# Mutating a minibinder against a Rubrobacteraceae sulfotransferase family protein

Target sequence: MTKGDAREWARRYVGRHPFLFYNFYRLRPGYRDLLVERRTQIVIEGFPRSGNTFAVVAFEQAQRESVRVAHHLHMPAQVIRAARWGIPTLLLAREPTDAALSWVIREPGVPIRQALKHYVSFYEKAAEYRDALVVGFFEEVTRDYGTVLERVNAKFGTRFSSFVHSEDNVNCVFDRIEEVHRTMHGGRLDEKVIAHPSAVKAGLKDALKKELEAPEVRELTARAEAVYDSFGPVGGRSRVL

Starting binder: MILSAPERYKEYKKAKYGIAPADVTDDDIDDILDAGERFGPTSPPNFFSDEAGRKQAEFWRLRRR

The predicted pose of the binder on its target:
Amino acid sequence: MTKGDAREWARRYVGRHPFLFYNFYRLRPGYRDLLVERRTQIVIEGFPRSGNTFAVVAFEQAQRESVRVAHHLHMPAQVIRAARWGIPTLLLAREPTDAALSWVIREPGVPIRQALKHYVSFYEKAAEYRDALVVGFFEEVTRDYGTVLERVNAKFGTRFSSFVHSEDNVNCVFDRIEEVHRTMHGGRLDEKVIAHPSAVKAGLKDALKKELEAPEVRELTARAEAVYDSFGPVGGRSRVL
Amino acid sequence: MILSAPERYKEYKKAKYGIAPADVTDDDIDDILDAGERFGPTSPPNFFSDEAGRKQAEFWRLRRR
């Protein structure tokens, strides 16, 4: 086992245990507003690349008053604590191959097998609490988020305002995200702009799809698909023989 | 017609910047849908790095109304 493999295993271990996770992070600068706390009114969490920012910004845009949201830590400890404390929880879920490939393309130093191990670790643990949460699939959140939020309200007895999925509302979400990103650092000085040519990313994606055929990776993918499917029903998905 | 957020983003870039829909990649779409994610050697949060965490925190502070 490499040093990097041990580090990622330890990160996954800490992320599955609220006692460890919150003791490591509660005093760290920049994490306070993301952590689940007693005053948290909703948790919106998912694996990276699963529409997390869209979900949070669209939710906040729809609310008449500020709502305390825990989000963007991508660790099962957030789900566990929320379930134990009875805090409304929206679990975002995207097809594991789509999510893992998106992550590795964004951070090429991450092996696809590690991305899939994080996927499995996150969702298998979160699935133990399925009765205490609502799942929002990527396709649902990005096509009709309001229906997902109605399910949150129904399950938890909350009255959050629904997001109306209209051209104007969705464009407003994009305007807000772009404005914040541009304000942070000008955007154009970022190596990410240079690293995003369409042809380069397409070639990288094709090479990574071949790596998905490796036996260990195929088994991780199957395990990830199994837990993703367990959040069903997944509309339109047929495995009929 | 009501478009998904990915489809809407292509039209948004076309209307705002004149960018052809074919030039807006799936990864560009994922980047906007997940802007403000931690950037660094690993995501989720890294025990040993503050820079990615600082940038993430700054994003979420700046988006406040």
């Amino acid at each position: 086992m490499t040093k990097g493999d041990a580090r990622e295993w330890a990160r996954r271990y800490v992320g599955r245990h609220p006692f460890l996770f919150y003791n490591f992070y509660r005093l760290r600068p920049g994490y306070r507003d993301l952590l689940v706390e007693r005053r948290t009114q909703i948790v919106i969490e998912g694996f990276p690349r699963s529409g997390n920012t869209f979900a949070v910004v669209a939710f906040e845009q729809a609310q008449r008053e500020s709502v305390r949201v825990a989000h963007h830590l991508h660790m099962p400890a957030q789900v566990i604590r929320a379930a134990r404390w009875g805090i409304p929880t929206l679990l975002l879920a995207r097809e594991p191959t789509d999510a893992a490939l998106s992550w590795v393309i964004r951070e090429p130093g991450v092996p696809i097998r590690q991305a899939l191990k994080h996927y499995v670790s996150f969702y298998e643990k979160a699935a133990e609490y399925r009765d205490a949460l609502v799942v929002g699939f990527f396709e649902e959140v990005t096509r009709d988020y309001g229906t997902v939020l109605e399910r949150v309200n129904a399950k938890f007895g909350t009255r959050f305002s629904s997001f109306v999925h209209s051209e104007d509302n969705v464009n407003c979400v994009f305007d807000r995200i772009e404005e914040v990103h541009r304000t942070m650092h000008g955007g154009r000085l970022d190596e990410k702009v240079i690293a995003h040519p369409s042809a380069v990313k397409a070639g990288l994606k094709d090479a990574l799809k071949k790596e998905l055929e490796a036996p260990e990776v195929r088994e991780l993918t199957a395990r990830a698909e199994a837990v993703y499917d367990s959040f069903g029903p997944v509309g339109g998905r047929s495995r009929v023989l | 017609m009501i478009l998904s957020a990915p489809e809407r983003y292509k039209e948004y870039k076309k209307a705002k910047y004149g960018i052809a829909p074919a030039d807006v990649t799936d990864d560009d779409i994922d980047d906007i849908l997940d802007a403000g994610e931690r950037f660094g050697p690993t995501s989720p949060p890294n025990f040993f790095s503050d820079e990615a965490g600082r940038k993430q925190a700054e994003f979420w502070r700046l988006r406040r109304r």

All structures and outcomes here were computed, with each effect judged by comparing predicted interfaces rather than by measurement.

## T to N at position 25

Binder T25 sat in a loop and had no consistent contact with the target. Changing it to N seemed to hurt predicted binding relative to the reference (the best design so far, here the starting binder). N25 only grazed target S198 and K201, while binder D27 and D34 gained polar contacts. None of that explained the drop, and T25 stayed.

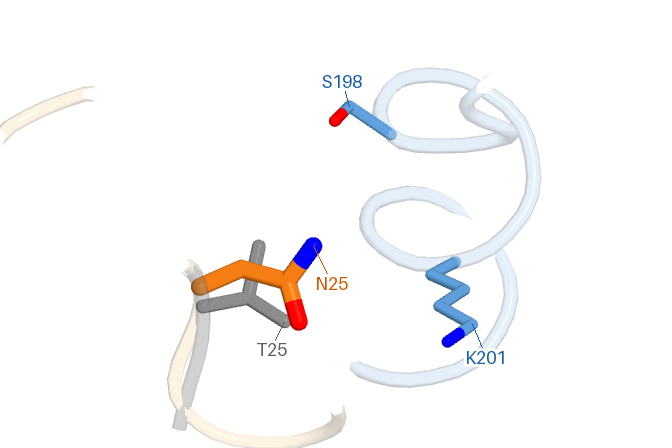
T to N at position 25 near target S198 and K201, with the old side chain gray, the new one orange and target residues blue. Each close-up shows one of several predicted models, with close polar atoms joined by dashes; the discussion ignores those that don't recur across predictions.

## Y to K at position 12

In the binder's first helix, Y12 lay against target N171, F174, D175 and E178 and hydrogen-bonded to both acids. With K there, predicted engagement was reduced, and the mutation was dropped. K12 still touched F174 and formed salt bridges to the acids, but binder K16 lost its own bridges to them, and Y17 lost its hydrogen bond to E178. The new lysine probably competed with its neighbors while giving up the ring's broad packing.

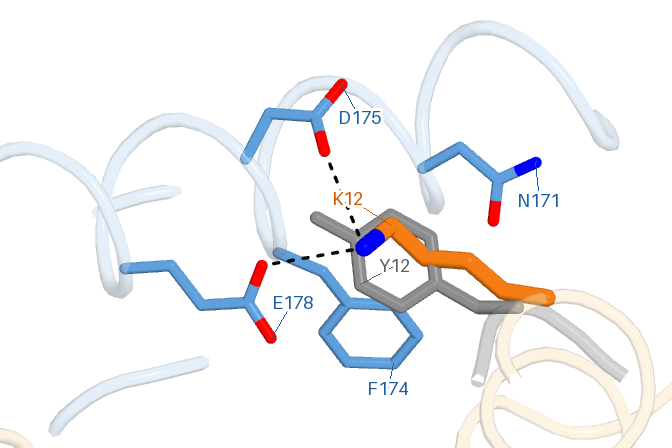
Y to K at position 12, with target N171, F174, D175 and E178.

## K to L at position 16

One turn along, binder K16 formed salt bridges with target D175 and E178, though it also sat near the positive R182. The L mutant was predicted to underperform the reference by a wide margin, so K16 stayed. The mutant could not be placed reliably on the target, leaving no contacts to read. Plausibly, leucine left those acids without an important charged partner.

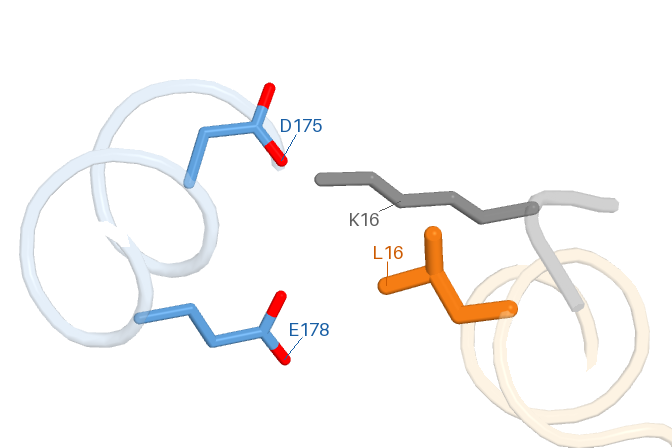
K to L at position 16, with target D175 and E178.

## P to I at position 41

P41, in a binder loop, only brushed target E107. The binder carrying I roughly matched the reference in predicted binding and was not kept. I41 made just a glancing contact with target H74, so the extra hydrophobic surface apparently found little to cover.

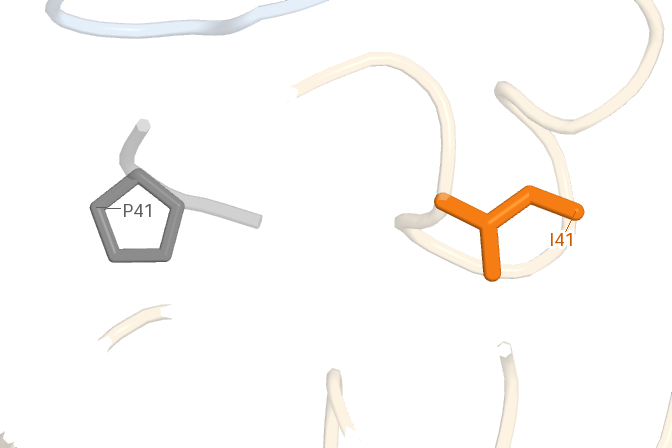
P to I at position 41, with the old binder overlaid on the new pose and no target residue close enough to draw.

## E to A at position 7

Binder E7, in the first helix, hardly reached target R143. Trimming it to A made little difference to modelled binding, and the reference stood. A7 had no lasting target contact, suggesting that the glutamate had contributed little at this stage.

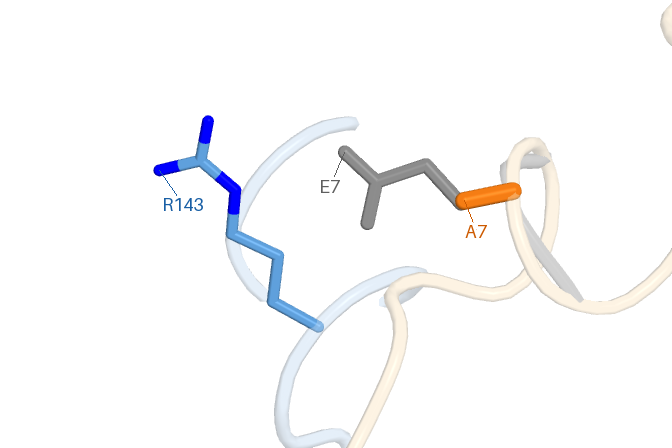
E to A at position 7, with target R143.

## P to Q at position 6

Binder P6 rested on target T142 near the start of the first helix. The change to Q seemed to do little for predicted binding and was left out. Q6 kept the packing and added a hydrogen bond to T142, while binder D27 lost its salt bridge to target K205. The gain may have been small or offset by that loss.

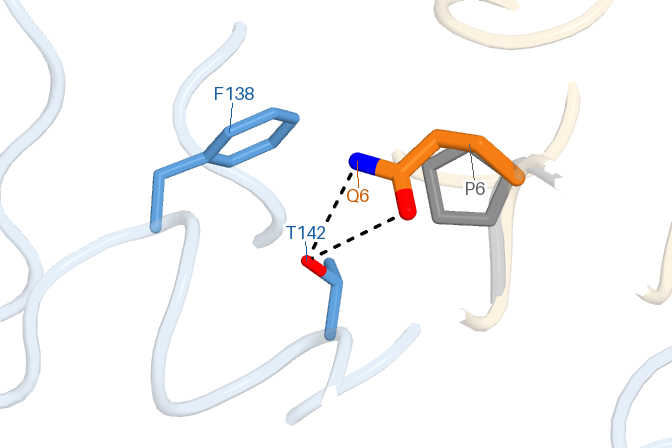
P to Q at position 6, with target F138 and T142.

## G to M at position 53

G53, in the binder's fourth helix, skimmed target Y31. With M, computed engagement was comparable to the reference, so glycine remained. M53 packed against Y31, but binder P44, P45 and F47 each gave up a contact, possibly cancelling the benefit.

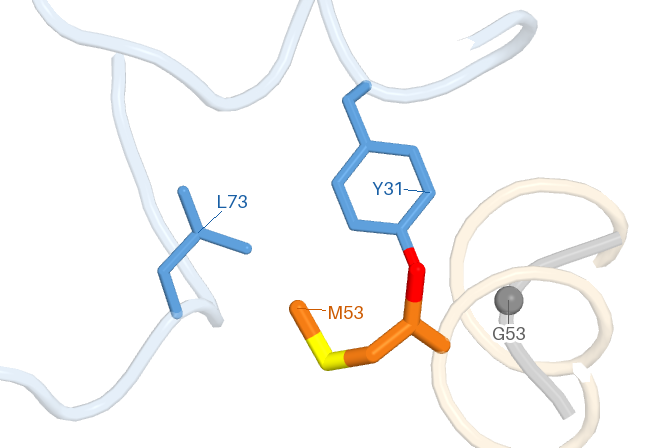
G to M at position 53, with target Y31 and L73.

## D to N at position 34

From the binder's second helix, D34 pressed against target R49 and G51. It hydrogen-bonded to the backbone of S50, G51 and N52, and also to the N52 side chain. The N mutant outperformed the reference in predicted binding and became the new reference.

N34 kept the R49 packing and those backbone hydrogen bonds, and binder T42 picked up target V110. A neutral amide may be cheaper to bury against this loop than a carboxylate, particularly with the binder's acidic D30, D31 and E37 nearby. The contacts alone did not settle the cause.

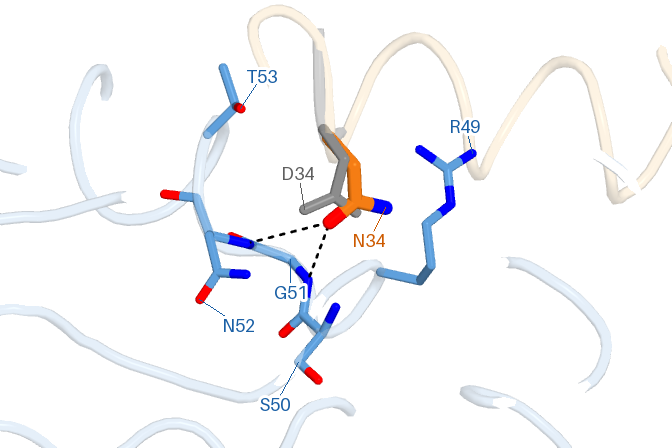
D to N at position 34, with target R49, S50, G51, N52 and T53.

## G to A at position 40

Binder G40, in a loop, made a backbone hydrogen bond to target E107. The version carrying A was predicted to bind about as well as the reference and was not adopted. Its backbone bonded to target R11 instead, which looked like an even trade in an adaptable loop.

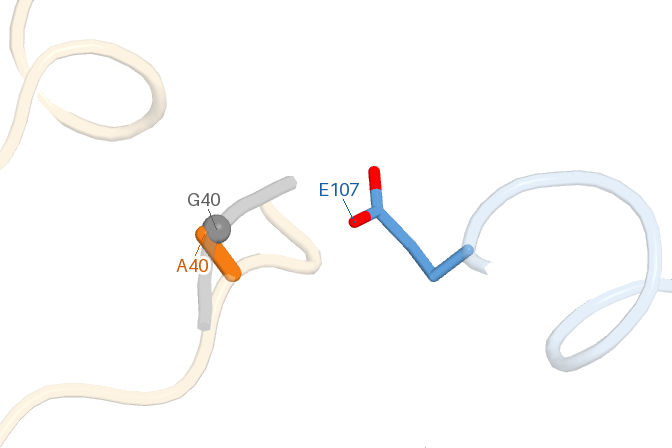
G to A at position 40, with target E107.

## A to Q at position 5

In the first helix, binder A5 nestled against target F54 and T142, with a backbone-to-backbone hydrogen bond to T142. Substituting Q weakened predicted binding, so alanine stayed. Q5 still touched T142 but lost the hydrogen bond and the F54 contact. Binder L3 and P6 also came away from target H165 and T142, respectively. The longer side chain probably pushed this end of the binder off a close-fitting surface.

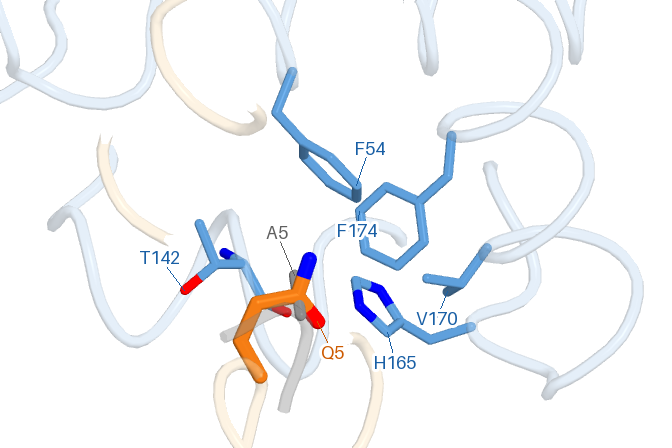
A to Q at position 5, with target F54, T142, H165, V170 and F174.

## R to I at position 63

Near the end of the fourth helix, binder R63 formed a salt bridge with target E60, a hydrogen bond to H71 and a backbone hydrogen bond to R176. The change to I seemed to help predicted binding, and this mutant became the reference, with N34 retained.

I63 packed on target V57, R176, I177 and V180, and neighboring binder L62 also gained V180. This largely hydrophobic patch likely rewarded a branched nonpolar side chain enough to outweigh the lost salt bridge.

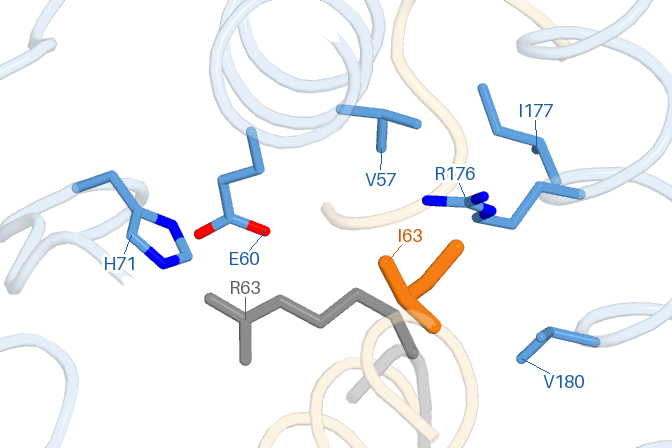
R to I at position 63, with target V57, E60, H71, R176, I177 and V180.

## K to R at position 55

Binder K55, also in the fourth helix, only grazed target M184. With R, predicted engagement stayed about level, and the mutation was set aside. R55 touched M184 just as lightly, with no acidic partner that might have favored one positive side chain over the other.

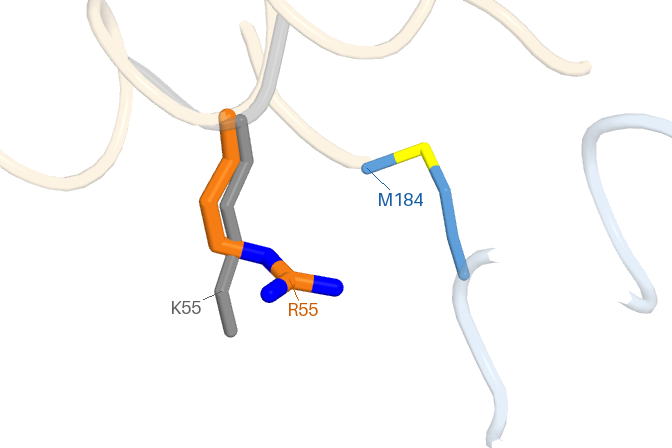
K to R at position 55, with target M184.

## P to Y at position 44

In the current reference, P44 in the binder's third helix had no persistent target contact. The Y mutant's predicted binding paralleled the reference, so proline stayed. Y44 packed on target R7, E8 and V110 and made a backbone hydrogen bond to E107. Why these additions brought no clear benefit was not apparent.

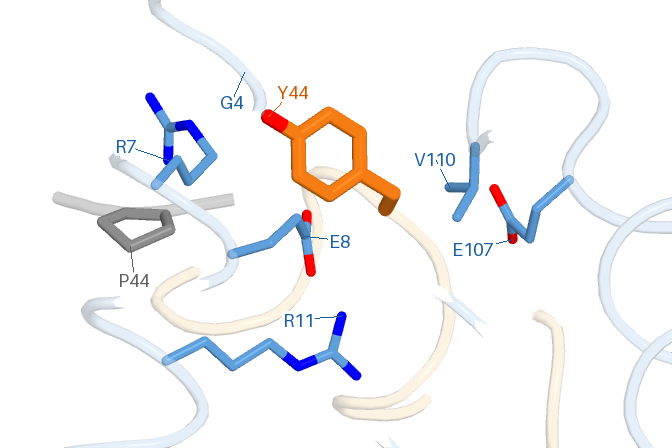
P to Y at position 44, with the old binder overlaid on the new pose and target R7, E8, R11, E107 and V110 drawn.

## P to E at position 41

By now, binder P41 lightly touched target R11. The binder carrying E was computed to match the reference and was not carried forward. E41 merely brushed target E107 and formed no salt bridge to R11. As with isoleucine, the side chain probably engaged too little to matter.

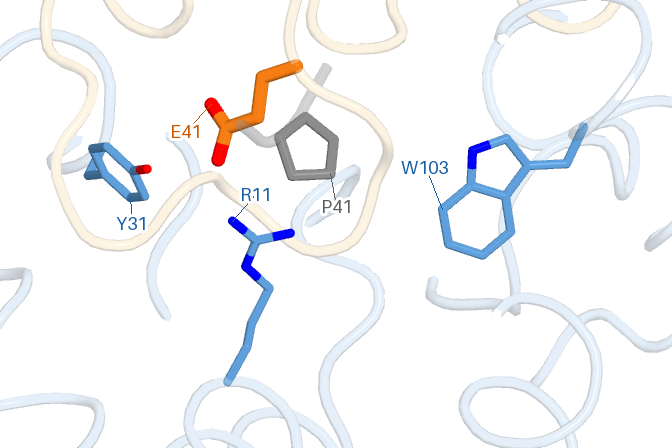
P to E at position 41, with target R11, Y31 and W103.

## F to L at position 47

In the third helix, binder F47 lay against target R11, F24 and Y25. Swapping in L left predicted binding much the same, and F47 was retained. L47 still packed on Y25 and made backbone hydrogen bonds to Y25 and R28, perhaps making up for its smaller surface.

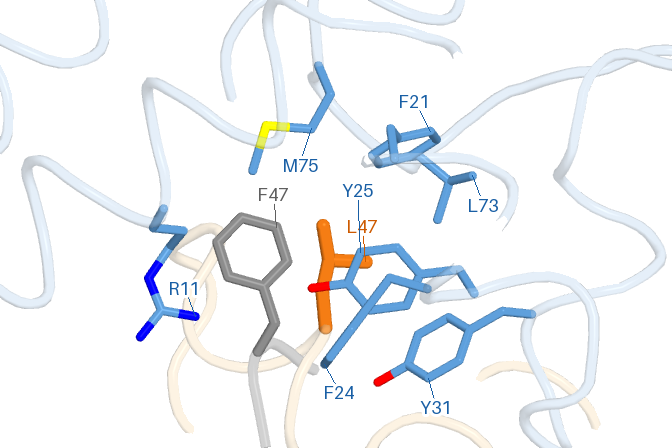
F to L at position 47, with target residues including R11, F24 and Y25.

## D to H at position 50

Binder D50, in the fourth helix, had a salt bridge to target R28 and packed on P29. The change to H seemed to make little difference in the prediction, and the reference stood. H50 kept only a faint contact with R28, suggesting that the bridge was worth little, perhaps because water competed for it.

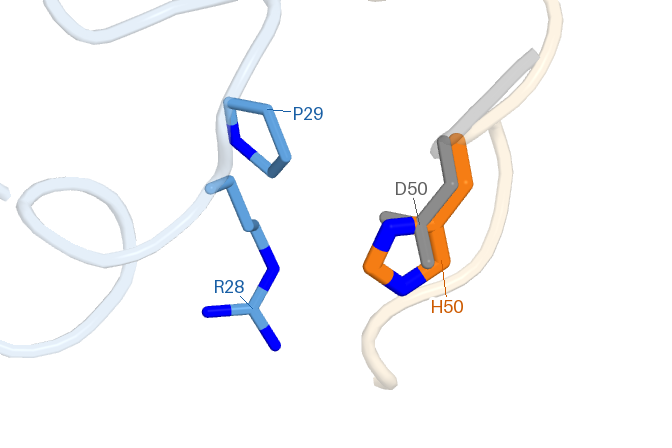
D to H at position 50, with target R28 and P29.

## D to E at position 31

Binder D31, in the second helix, formed salt bridges with target R49 and R106 and packed on R106. With E, modelled engagement was comparable, so D31 stayed. E31 kept both bridges, presumably because the flexible arginines could accommodate an acid of either length.

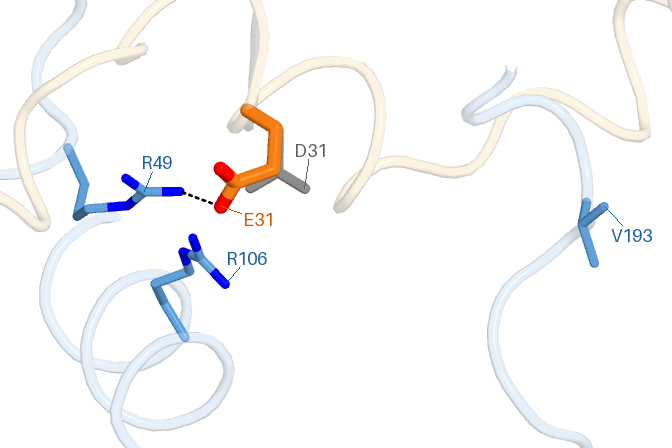
D to E at position 31, with target R49, R106 and V193.

## P to E at position 45

P45, in the binder's third helix, no longer made any consistent target contact. The E mutant was predicted to outperform the reference and replaced it. E45 sat near target E107, a like-charge pairing that could not explain the gain.

Elsewhere, binder E37 packed on target R49, R38 hydrogen-bonded to H185, and the T42 backbone bonded to W103. Removing proline may have let this stretch settle differently, so the benefit could have been indirect.

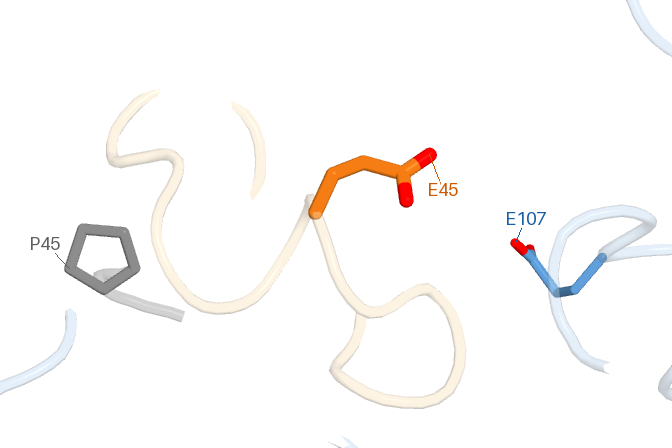
P to E at position 45, with the old binder overlaid on the new pose and target E107 drawn.

## The resulting design

The best design combined D to N at position 34, R to I at position 63 and P to E at position 45. Its predicted binding was far better than that of the starting binder, and its interface was modelled with confidence.

Final binder: MILSAPERYKEYKKAKYGIAPADVTDDDIDDILNAGERFGPTSPENFFSDEAGRKQAEFWRLIRR

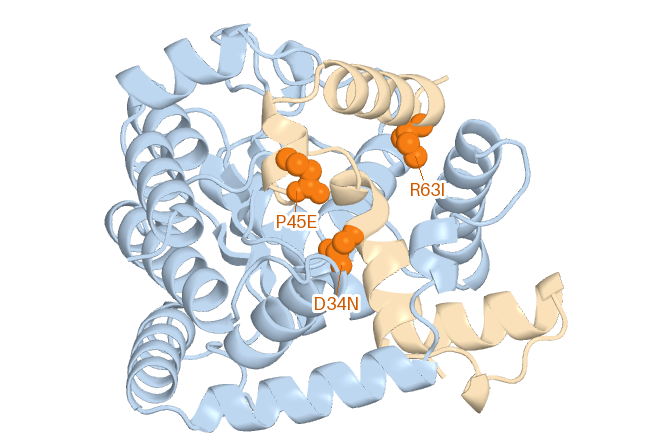
The whole final complex, with the target pale blue, the binder pale orange and side chains that differ from the start as orange spheres.

## What this target wants from a binder

Along the binder's first helix, the predictions favored a small residue at 5 against target F54 and T142, tyrosine at 12 across F174 and its neighboring acids, and a positive side chain at 16 near D175. They argued against glutamine at 5, lysine at 12 and especially leucine at 16.

In the second helix, they favored a neutral amide at 34 against the backbone of target S50 to N52, and accepted either acid at 31 between R49 and R106. In the fourth, they preferred a branched hydrophobic residue at 63 against target V57, I177 and V180. Binder D30, I32, L33, E37, F59 and W60 also carried the modelled interface but were never mutated.

Away from those anchors, the predictions preferred glutamate to proline at 45 and threonine to asparagine at 25, for unclear reasons. The substitutions tried at 6, 7, 40, 41, 44, 47, 50, 53 and 55 changed little, even when they added packing or removed a salt bridge.